The surface covered by this antibody, on a PqqD family protein from Ignavibacteria, is built from pieces of helix, strand and loop. It mixes greasy patches with acidic and polar spots, so no single kind of side chain could suit all of it. Every structure and every binding outcome below was computed, not measured, and any of them could be mistaken.

Target sequence: MNRLNKLAVNSEGFIFDPTTGDSYTVNPTGLFIINSLREGKEIDQIAEELSKEFEETPEEISSDISDFITHLNTYNIY

Starting antibody, heavy and light variable domains: VH: EVQLVESGGGVVQPGRSLRLSCAASGFRFRLHDMHWVRQAPGRGLEWVAVIYNLGGGTHYVDSVKGRFTISRDNSKNTLYLQMNSLRAEDTAVYFCASGTLFGLRGLPYWGQGTLVTVSS VL: DIQMTQSPSSLSASVGDRVTITCRASQSIYKVLNWYQQKPGKAPNLLIFAAYNLQSGVPSRFSGSGSGTEFTLTISSLQPEDFAAYYCLQHFEYPWTFGQGTRLEIK

Predicted complex (target, then binder):
Amino acid sequence: MNRLNKLAVNSEGFIFDPTTGDSYTVNPTGLFIINSLREGKEIDQIAEELSKEFEETPEEISSDISDFITHLNTYNIY
Amino acid sequence: EVQLVESGGGVVQPGRSLRLSCAASGFRFRLHDMHWVRQAPGRGLEWVAVIYNLGGGTHYVDSVKGRFTISRDNSKNTLYLQMNSLRAEDTAVYFCASGTLFGLRGLPYWGQGTLVTVSS
Amino acid sequence: DIQMTQSPSSLSASVGDRVTITCRASQSIYKVLNWYQQKPGKAPNLLIFAAYNLQSGVPSRFSGSGSGTEFTLTISSLQPEDFAAYYCLQHFEYPWTFGQGTRLEIK
């Protein structure tokens, strides 16, 4: 949570970590998730919103978001 | 487990049209950005187009804009490339490639390609 | 558009050699760069993403480094299966662009 708020994030999906100098790009889905987490939304809220767009269950999307967070930990972003 | 199988390649005359398909399996297709990348014989790789998993957004390399249309049918786990007004320089092996749910790793998964030959 | 320039375009080396391939971007792409290996008649395989991270299953003799405009792929001790073409990819902005490729051949 604290690291997410320190990131520089633009509307094109570019992410820069000023602490490490690392940068990443995400697609619109990744950008939506990151911005929602930065706004303080819970994973379940985000999953409900995305489940409508993907026609997937909220439970499956929650699992996907958790996997994303695991990937962010690999990059030391989360 | 992840499989991407392209089809629809062949020999066509300049100015004609061709539609490529890419059948996907082993992953939840609707959650992935999908791309086309091509490689002319004996040449390097050229990125061609993307269609996002969300919102239907697309991007194209300039040389194909207005002529090629990328699309997807999530109910059939299939990616398409409609190629109109084909030119000799479009001759290439066309690869289907998958992004990820979040777009983080570029193109981790690839098909084996289908050959398109545009003969003068 | 961002142009990616690889060097060398071809390289002859022996098994056991240390080899380095360089990729330069026409503008900063930060660390948003991948390396791919392609064997004749096959699709490319992802080796390295985000400039230095090994894709799962890639041998540890492969490594990547760099940021901004200059990037390197290193093979610390060349093996027979490493003779292939290598490409960098920037995926910082569309259109995504590959380097021209480097052909690594047996000496």

Residues are numbered sequentially along each chain, not by an antibody scheme. In the starting model, the heavy chain covered most of the helical side. Heavy Arg28 and Arg30, in the first loop (CDR-H1), formed salt bridges with the target's acidic residues, Glu56 for both and Asp64 for Arg28. Heavy Phe102, in the third loop (CDR-H3), packed against target Gly30, Ile33 and Phe68, while its backbone bonded to the backbone of target Asn27. Heavy Leu104 sat nearby on target Val26, Phe68 and Tyr75. The light chain faced the strands: light Tyr30 and Phe92 packed on target Phe14, and light Lys31 paired with target Asp22.

Trial 1 combined two substitutions in CDR-H3, heavy L104Y and R105A. Predicted binding was essentially unchanged, and the starting design was kept. Heavy Leu104 had packed on target Val26, Phe68 and Tyr75; Tyr104 instead packed on and hydrogen-bonded to target His71. Heavy Arg105 had made only slight contact, and Ala105 made none that lasted. Perhaps the new polar contact offset the lost greasy ones.

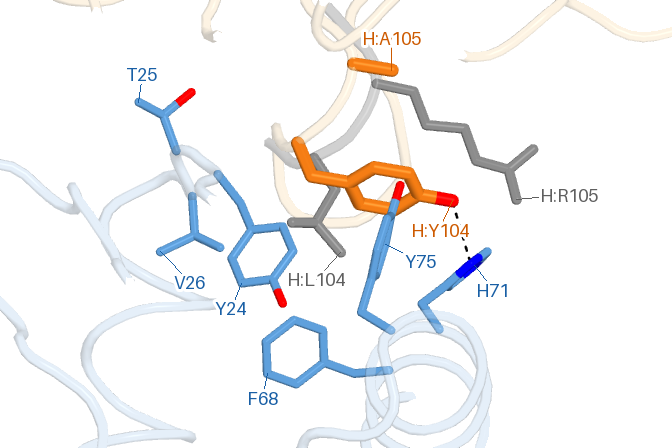
Heavy L104Y and R105A near target Tyr24, Val26, Phe68, His71 and Tyr75, with the old side chains gray, the new ones orange and the target's residues blue. Throughout, dashed lines are the polar contacts of just the one model drawn; the text counts only contacts that most of the models share.

Trial 2 made one substitution in the second heavy loop (CDR-H2), N53D. The model expected it to help, and it became the best design so far. Heavy Asn53 had hydrogen-bonded to target Thr29 and packed on target Phe54. Asp53 kept both contacts and added a hydrogen bond to target Asn27. A small, charged side chain probably suited this polar corner.

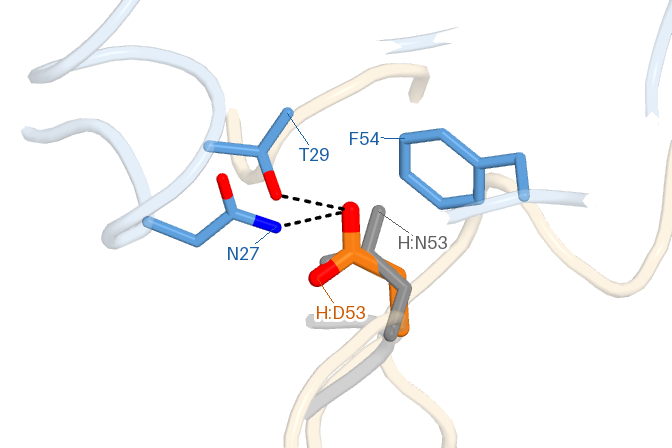
Heavy N53D beside target Asn27, Thr29 and Phe54.

Trial 3 paired heavy D53Q with L101K, in CDR-H3. The pair was predicted to bind far more weakly, so it was set aside. Gln53 kept the bond to target Thr29 but lost the one to Asn27. Lys101 gave up Leu101's packing on target Asp64 for salt bridges with Asp64 and Asp67. On paper those bridges look attractive, so the contacts do not fully explain the size of the loss, nor can it be assigned to either substitution.

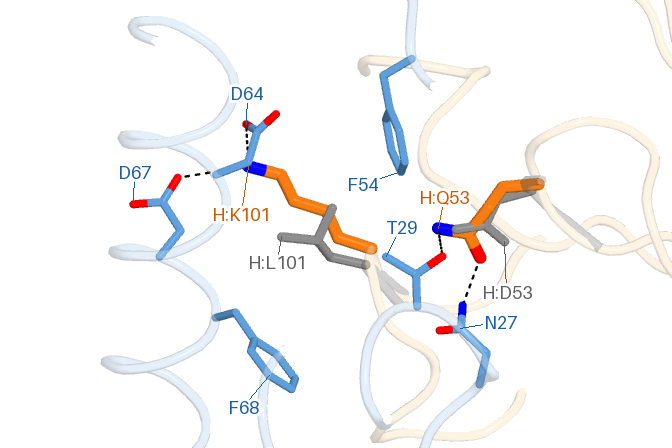
Heavy D53Q and L101K near target Asn27, Thr29, Phe54, Asp64 and Asp67.

Trial 4 placed R30N in CDR-H1 of the heavy chain and H91N in the third light loop (CDR-L3). By the model, the result was about as likely to bind as before, and the best design so far stood. Heavy Arg30 had a salt bridge with target Glu56; Asn30 had only a hydrogen bond to it. At light position 91, a side-chain bond to target Thr25 gave way to one from the binder's backbone. Losing a salt bridge at no visible cost suggests that it had contributed little.

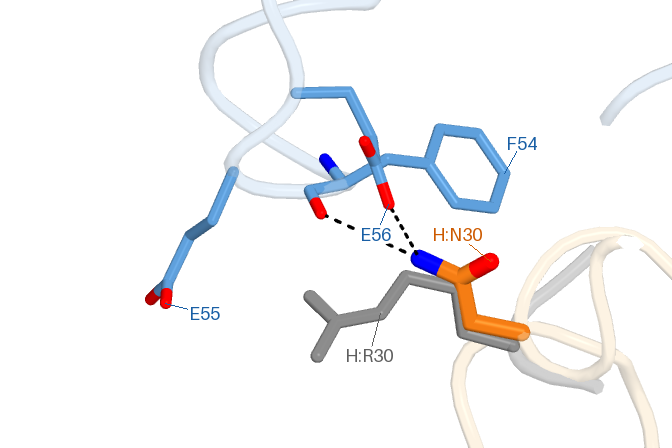
Heavy R30N near target Phe54, Glu55 and Glu56.

Trial 5 changed two CDR-H3 neighbors, with heavy F102H and L104W. This was expected to hurt badly, and the pair was not carried forward. His102 kept the backbone bond with target Asn27 but packed only on Phe68, losing Thr29, Gly30, Ile33 and Asp64. Trp104 touched a broad set of target residues, including Tyr24 and Tyr75. The smaller, more polar histidine may have filled the greasy pocket poorly, though the tryptophan could share the blame.

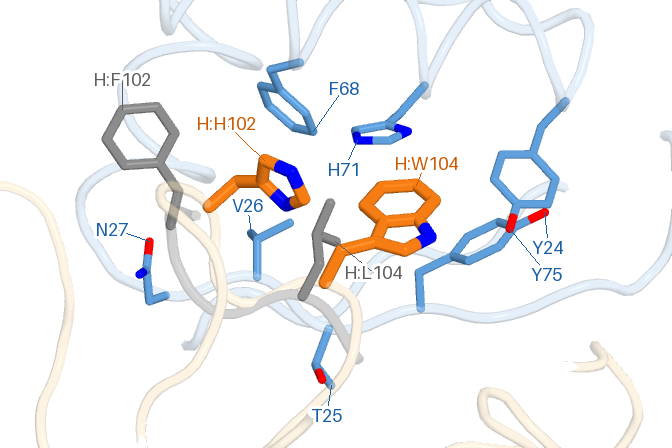
Heavy F102H and L104W near target Asn27, Phe68, Tyr24, Val26 and Tyr75.

Trial 6 joined heavy Y52R, in CDR-H2, with F102Y. Predicted binding was much weaker, and the best design so far stayed in place. Arg52 still packed on target Pro28, as Tyr52 had. Tyr102 kept most of Phe102's packing, lost Thr29, and gained a side-chain hydrogen bond to the backbone of target Asp64. Elsewhere, heavy Asp33 lost its contacts with target Asn27. An added hydroxyl may be unwelcome in a greasy setting, but the two substitutions were never separated.

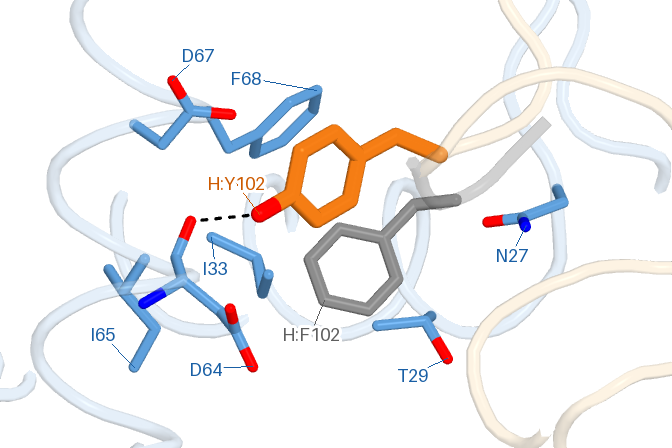
Heavy F102Y near target Asn27, Thr29, Ile33, Asp64 and Phe68.

Trial 7 tested light Y30L alone, in the first light loop (CDR-L1). The change was predicted to impair binding and was dropped. Light Tyr30 had packed on target Phe14; Leu30 packed on Ser23 instead. Since leucine is also greasy, the likely loss was the aromatic ring's contact with another ring.

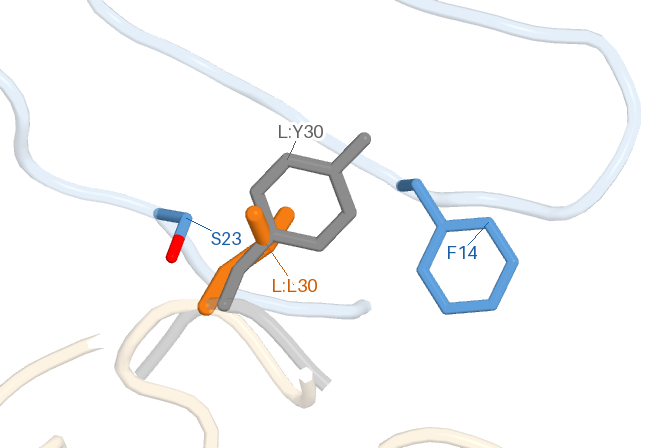
Light Y30L near target Phe14 and Ser23.

Trial 8 brought together heavy R30P and light N53R, the latter in the second light loop (CDR-L2). The pair was predicted to bind more tightly and became the best design so far. Pro30 gave up Arg30's salt bridge with target Glu56 and was left with only slight contact. Light Asn53 had scarcely met target Tyr75, whereas Arg53 packed on it, bonded to its backbone, hydrogen-bonded to Tyr24 and formed a salt bridge with Asp22. The new contacts point to the arginine as the likelier source of the gain, though the pair alone could not prove it.

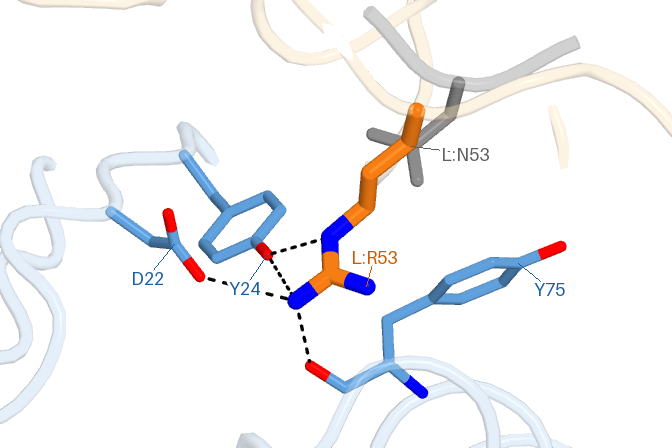
Light N53R reaching target Asp22, Tyr24 and Tyr75.

Trial 9 made light Y52R, also in CDR-L2. The model saw no real difference, so the substitution was not kept. Tyr52 had hydrogen-bonded to and packed on target Asp22; Arg52 formed a salt bridge with it. Light Arg53 already paired with the same aspartate, so a second positive charge may have had little left to add.

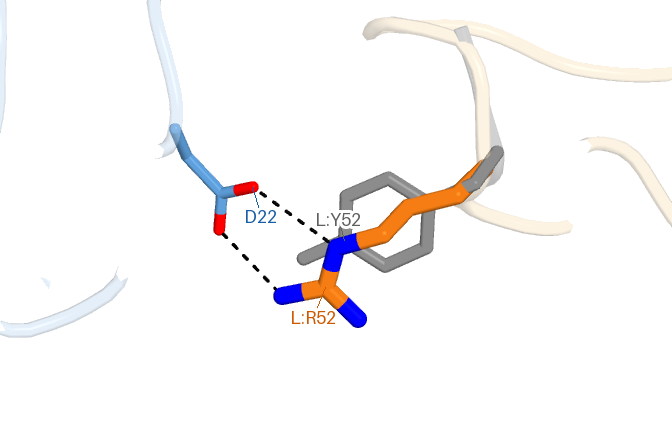
Light Y52R beside target Asp22.

Trial 10 trimmed two CDR-L1 side chains, with light Y30V and V32A. The trimmed design was far less likely to bind, by the model, and was rejected. Val30 moved from target Phe14 to Ser23, and Ala32 lost Val32's packing on Tyr24 and Thr25. Light Lys31 and Arg53 also lost contacts. Both changes removed bulk, which probably left this patch underfilled, but their shares remain unknown.

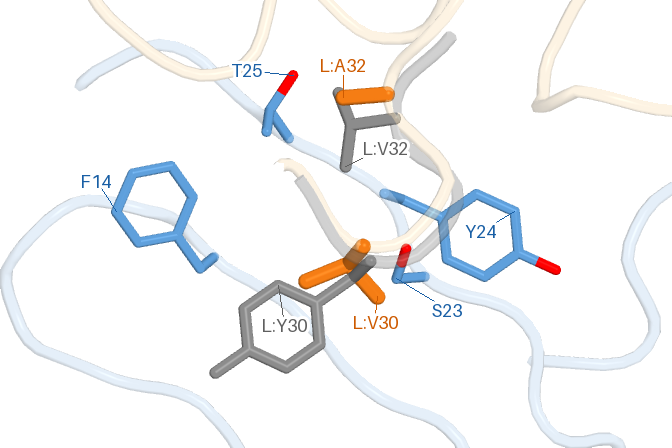
Light Y30V and V32A near target Phe14, Ser23, Tyr24 and Thr25.

Trial 11 combined heavy F102A with light Y30E. A large loss of binding was predicted, and the best design so far remained. Ala102 kept the backbone bond with target Asn27 yet packed only on Phe68, no longer reaching Thr29, Gly30 or Ile33. Light Glu30 still packed on target Phe14. Losing the bulk of a phenylalanine is a plausible cause, but the charge placed beside Phe14 may also have hurt.

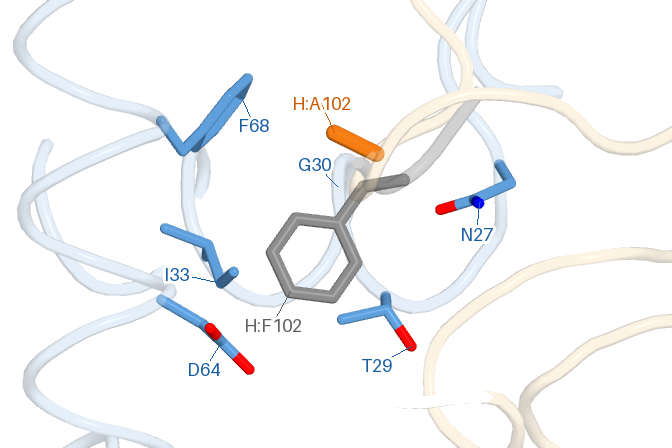
Heavy F102A near target Asn27, Thr29, Gly30, Ile33 and Phe68.

Trial 12 tried heavy L104Q by itself. It was predicted to bind more weakly and went no further. Leu104 had packed on target His71 and Leu72; Gln104 packed on Tyr24. Heavy Arg28 gained a salt bridge with target Glu60, while several light-chain contacts disappeared. A polar side chain was probably a poor substitute for a greasy one here.

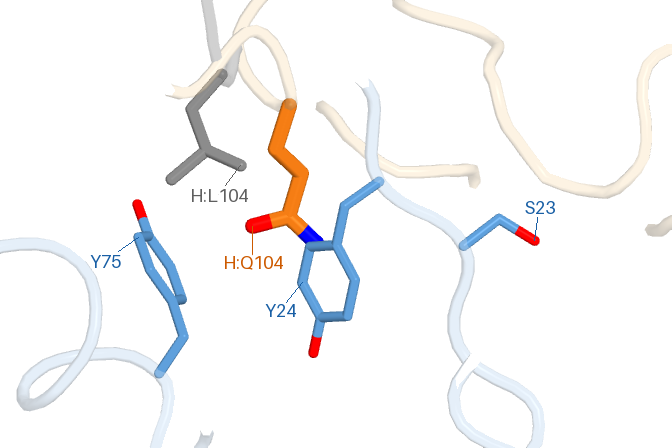
Heavy L104Q near target Ser23, Tyr24 and Tyr75, with the old binder laid onto the new pose.

Trial 13 united heavy R105F with light K31R. Predicted binding held level, and neither substitution was adopted. Phe105 packed on target Tyr24 and Tyr75, where Arg105 had made little contact. Light Arg31 preserved Lys31's salt bridge with target Asp22 and its side-chain bond to the backbone of Gly21, added one to the backbone of Thr20, and lost the binder-backbone bond to Ser23. Keeping the positive charge probably kept the main attraction.

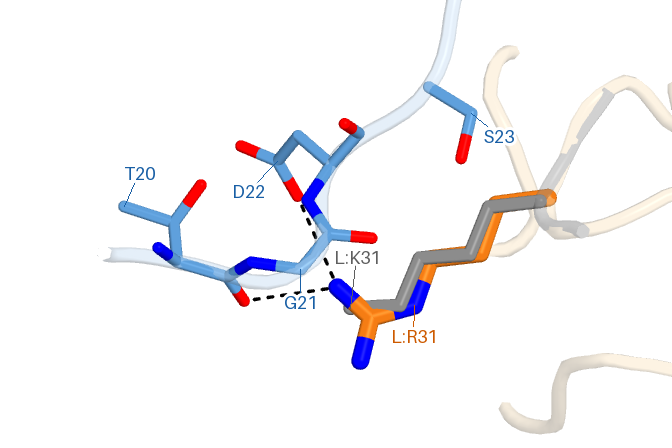
Light K31R near target Thr20, Gly21, Asp22 and Ser23.

Trial 14 put together heavy L31V, in CDR-H1, and R105D, in CDR-H3. Predicted binding was stronger, making this the best design so far. Val31 kept Leu31's packing on target Asp64 but gave up Phe54. Asp105 hydrogen-bonded to and packed on target Tyr75, which Arg105 had scarcely met. Heavy Arg28 also gained a salt bridge with target Glu60. The aspartate's new polar contact may have helped, but the gain belongs to the pair until they are tested apart.

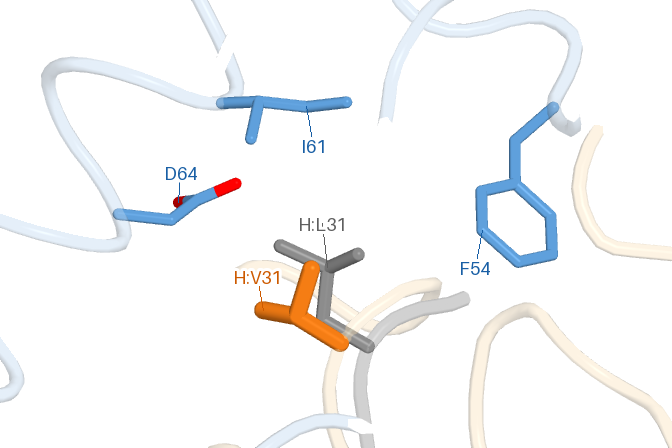
Heavy L31V near target Phe54, Ile61 and Asp64.

Trial 15 tested heavy F102H without a partner. The model expected it to hurt, and Phe102 was retained. His102 again kept the backbone bond with target Asn27 and packing on Phe68, but lost Thr29, Gly30, Ile33 and Asp64. Histidine alone therefore carried a predicted cost, smaller than that of the earlier pair with L104W. Its polarity and smaller size probably suited the greasy pocket less well.

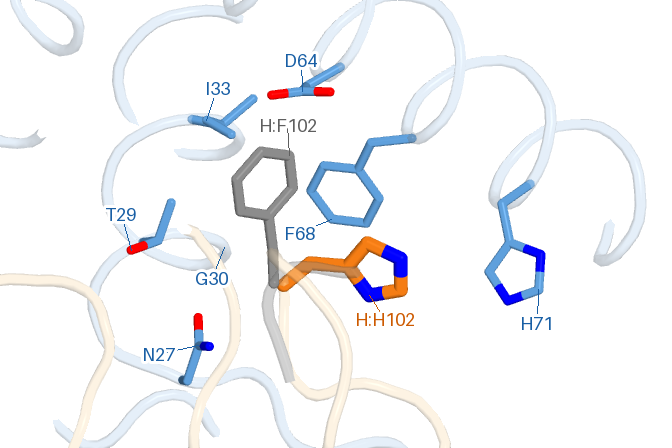
Heavy F102H near target Asn27, Thr29, Gly30, Ile33 and Phe68.

Trial 16 made heavy P30R, restoring the original arginine. It was predicted to bind about as well as the best design so far, which was left unchanged. Pro30 had packed on target Glu56; Arg30 packed on Glu56 and Phe54 and bonded to the backbone of Phe54, but formed no salt bridge. Although the surroundings had changed since trial 8, this suggests that R30P contributed little to that gain, which strengthens the case for light Arg53.

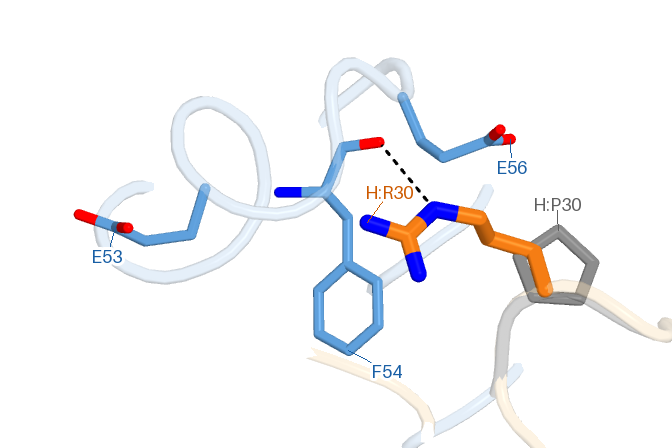
Heavy P30R near target Glu53, Phe54 and Glu56.

Trial 17 enlarged a CDR-L1 side chain with light V32I. There was no clear predicted gain or loss, and Val32 stayed. Ile32 kept the packing on target Ser23 and Thr25 and added Tyr24. The two side chains are similar in character, so a close result is unsurprising.

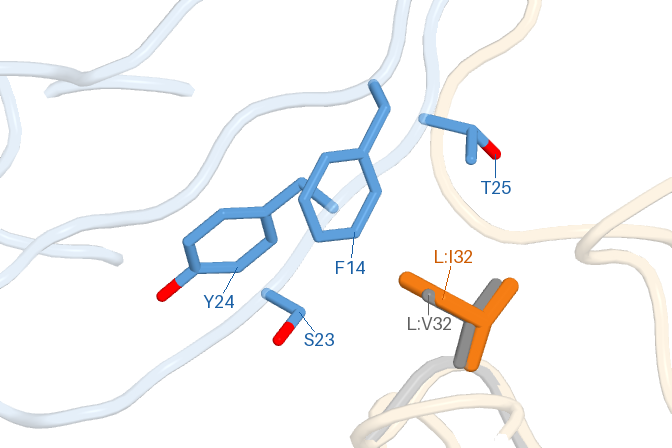
Light V32I near target Phe14, Ser23, Tyr24 and Thr25.

Trial 18 combined light F49M, in the framework, with H91L, in CDR-L3. Predicted binding hardly moved, and the pair was not carried forward. Met49 packed on target Tyr75 as Phe49 had, and both His91 and Leu91 made only slight contact with Thr25. Similar contacts fit the similar result.

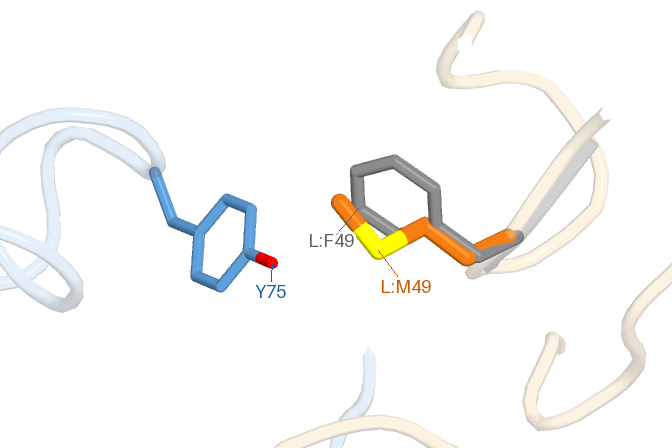
Light F49M beside target Tyr75.

The overall best was therefore the design from trial 14, which carried heavy R30P, L31V, N53D and R105D and light N53R. It was predicted to bind far more tightly than the starting antibody.

Final design: VH: EVQLVESGGGVVQPGRSLRLSCAASGFRFPVHDMHWVRQAPGRGLEWVAVIYDLGGGTHYVDSVKGRFTISRDNSKNTLYLQMNSLRAEDTAVYFCASGTLFGLDGLPYWGQGTLVTVSS VL: DIQMTQSPSSLSASVGDRVTITCRASQSIYKVLNWYQQKPGKAPNLLIFAAYRLQSGVPSRFSGSGSGTEFTLTISSLQPEDFAAYYCLQHFEYPWTFGQGTRLEIK

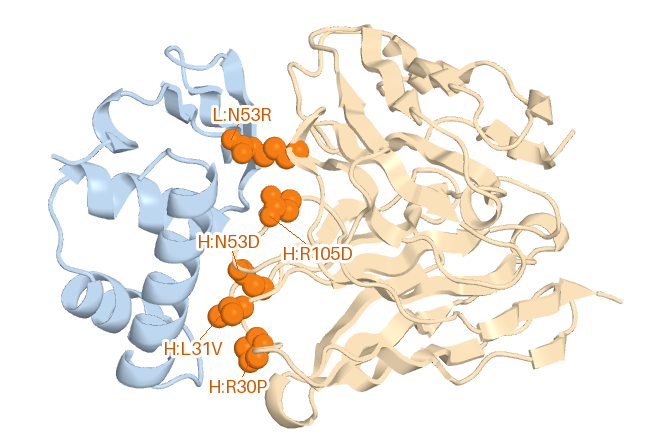
The whole final complex, with the target pale blue, the binder pale orange and the side chains that differ from the start shown as orange spheres.

What this target wants from a binder, as far as the predictions go, is a greasy anchor framed by well-placed charges. Heavy position 102 favored phenylalanine: histidine alone was worse, and tyrosine and alanine fell in pairs that did much worse. Since all of them kept the backbone bond with target Asn27, that bond was not enough by itself. Heavy position 104 favored leucine over glutamine, while tyrosine was tolerated alongside R105A. Light position 30 favored tyrosine on target Phe14. Leucine was worse there, and valine and glutamate appeared only in pairs that failed badly. Light position 32 accepted valine or isoleucine; alanine remains suspect, not proven harmful.

Charge seemed to pay where it met a suitable partner. Heavy Asp53 suited target Asn27 and Thr29, and light Arg53 probably helped by joining target Asp22, Tyr24 and Tyr75. Light position 31 took either lysine or arginine against Asp22. Heavy Asp105 may favor Tyr75, though its gain came together with L31V. Heavy position 30 was forgiving, with arginine, asparagine and proline all plausible.

The predictions advise against shrinking or polarizing the greasy contacts at heavy 102 and 104, and against giving up the aromatic ring at light 30. They also warn against counting salt bridges as guaranteed gains: heavy L101K made two in a pair that fared far worse, and light Y52R made one without benefit.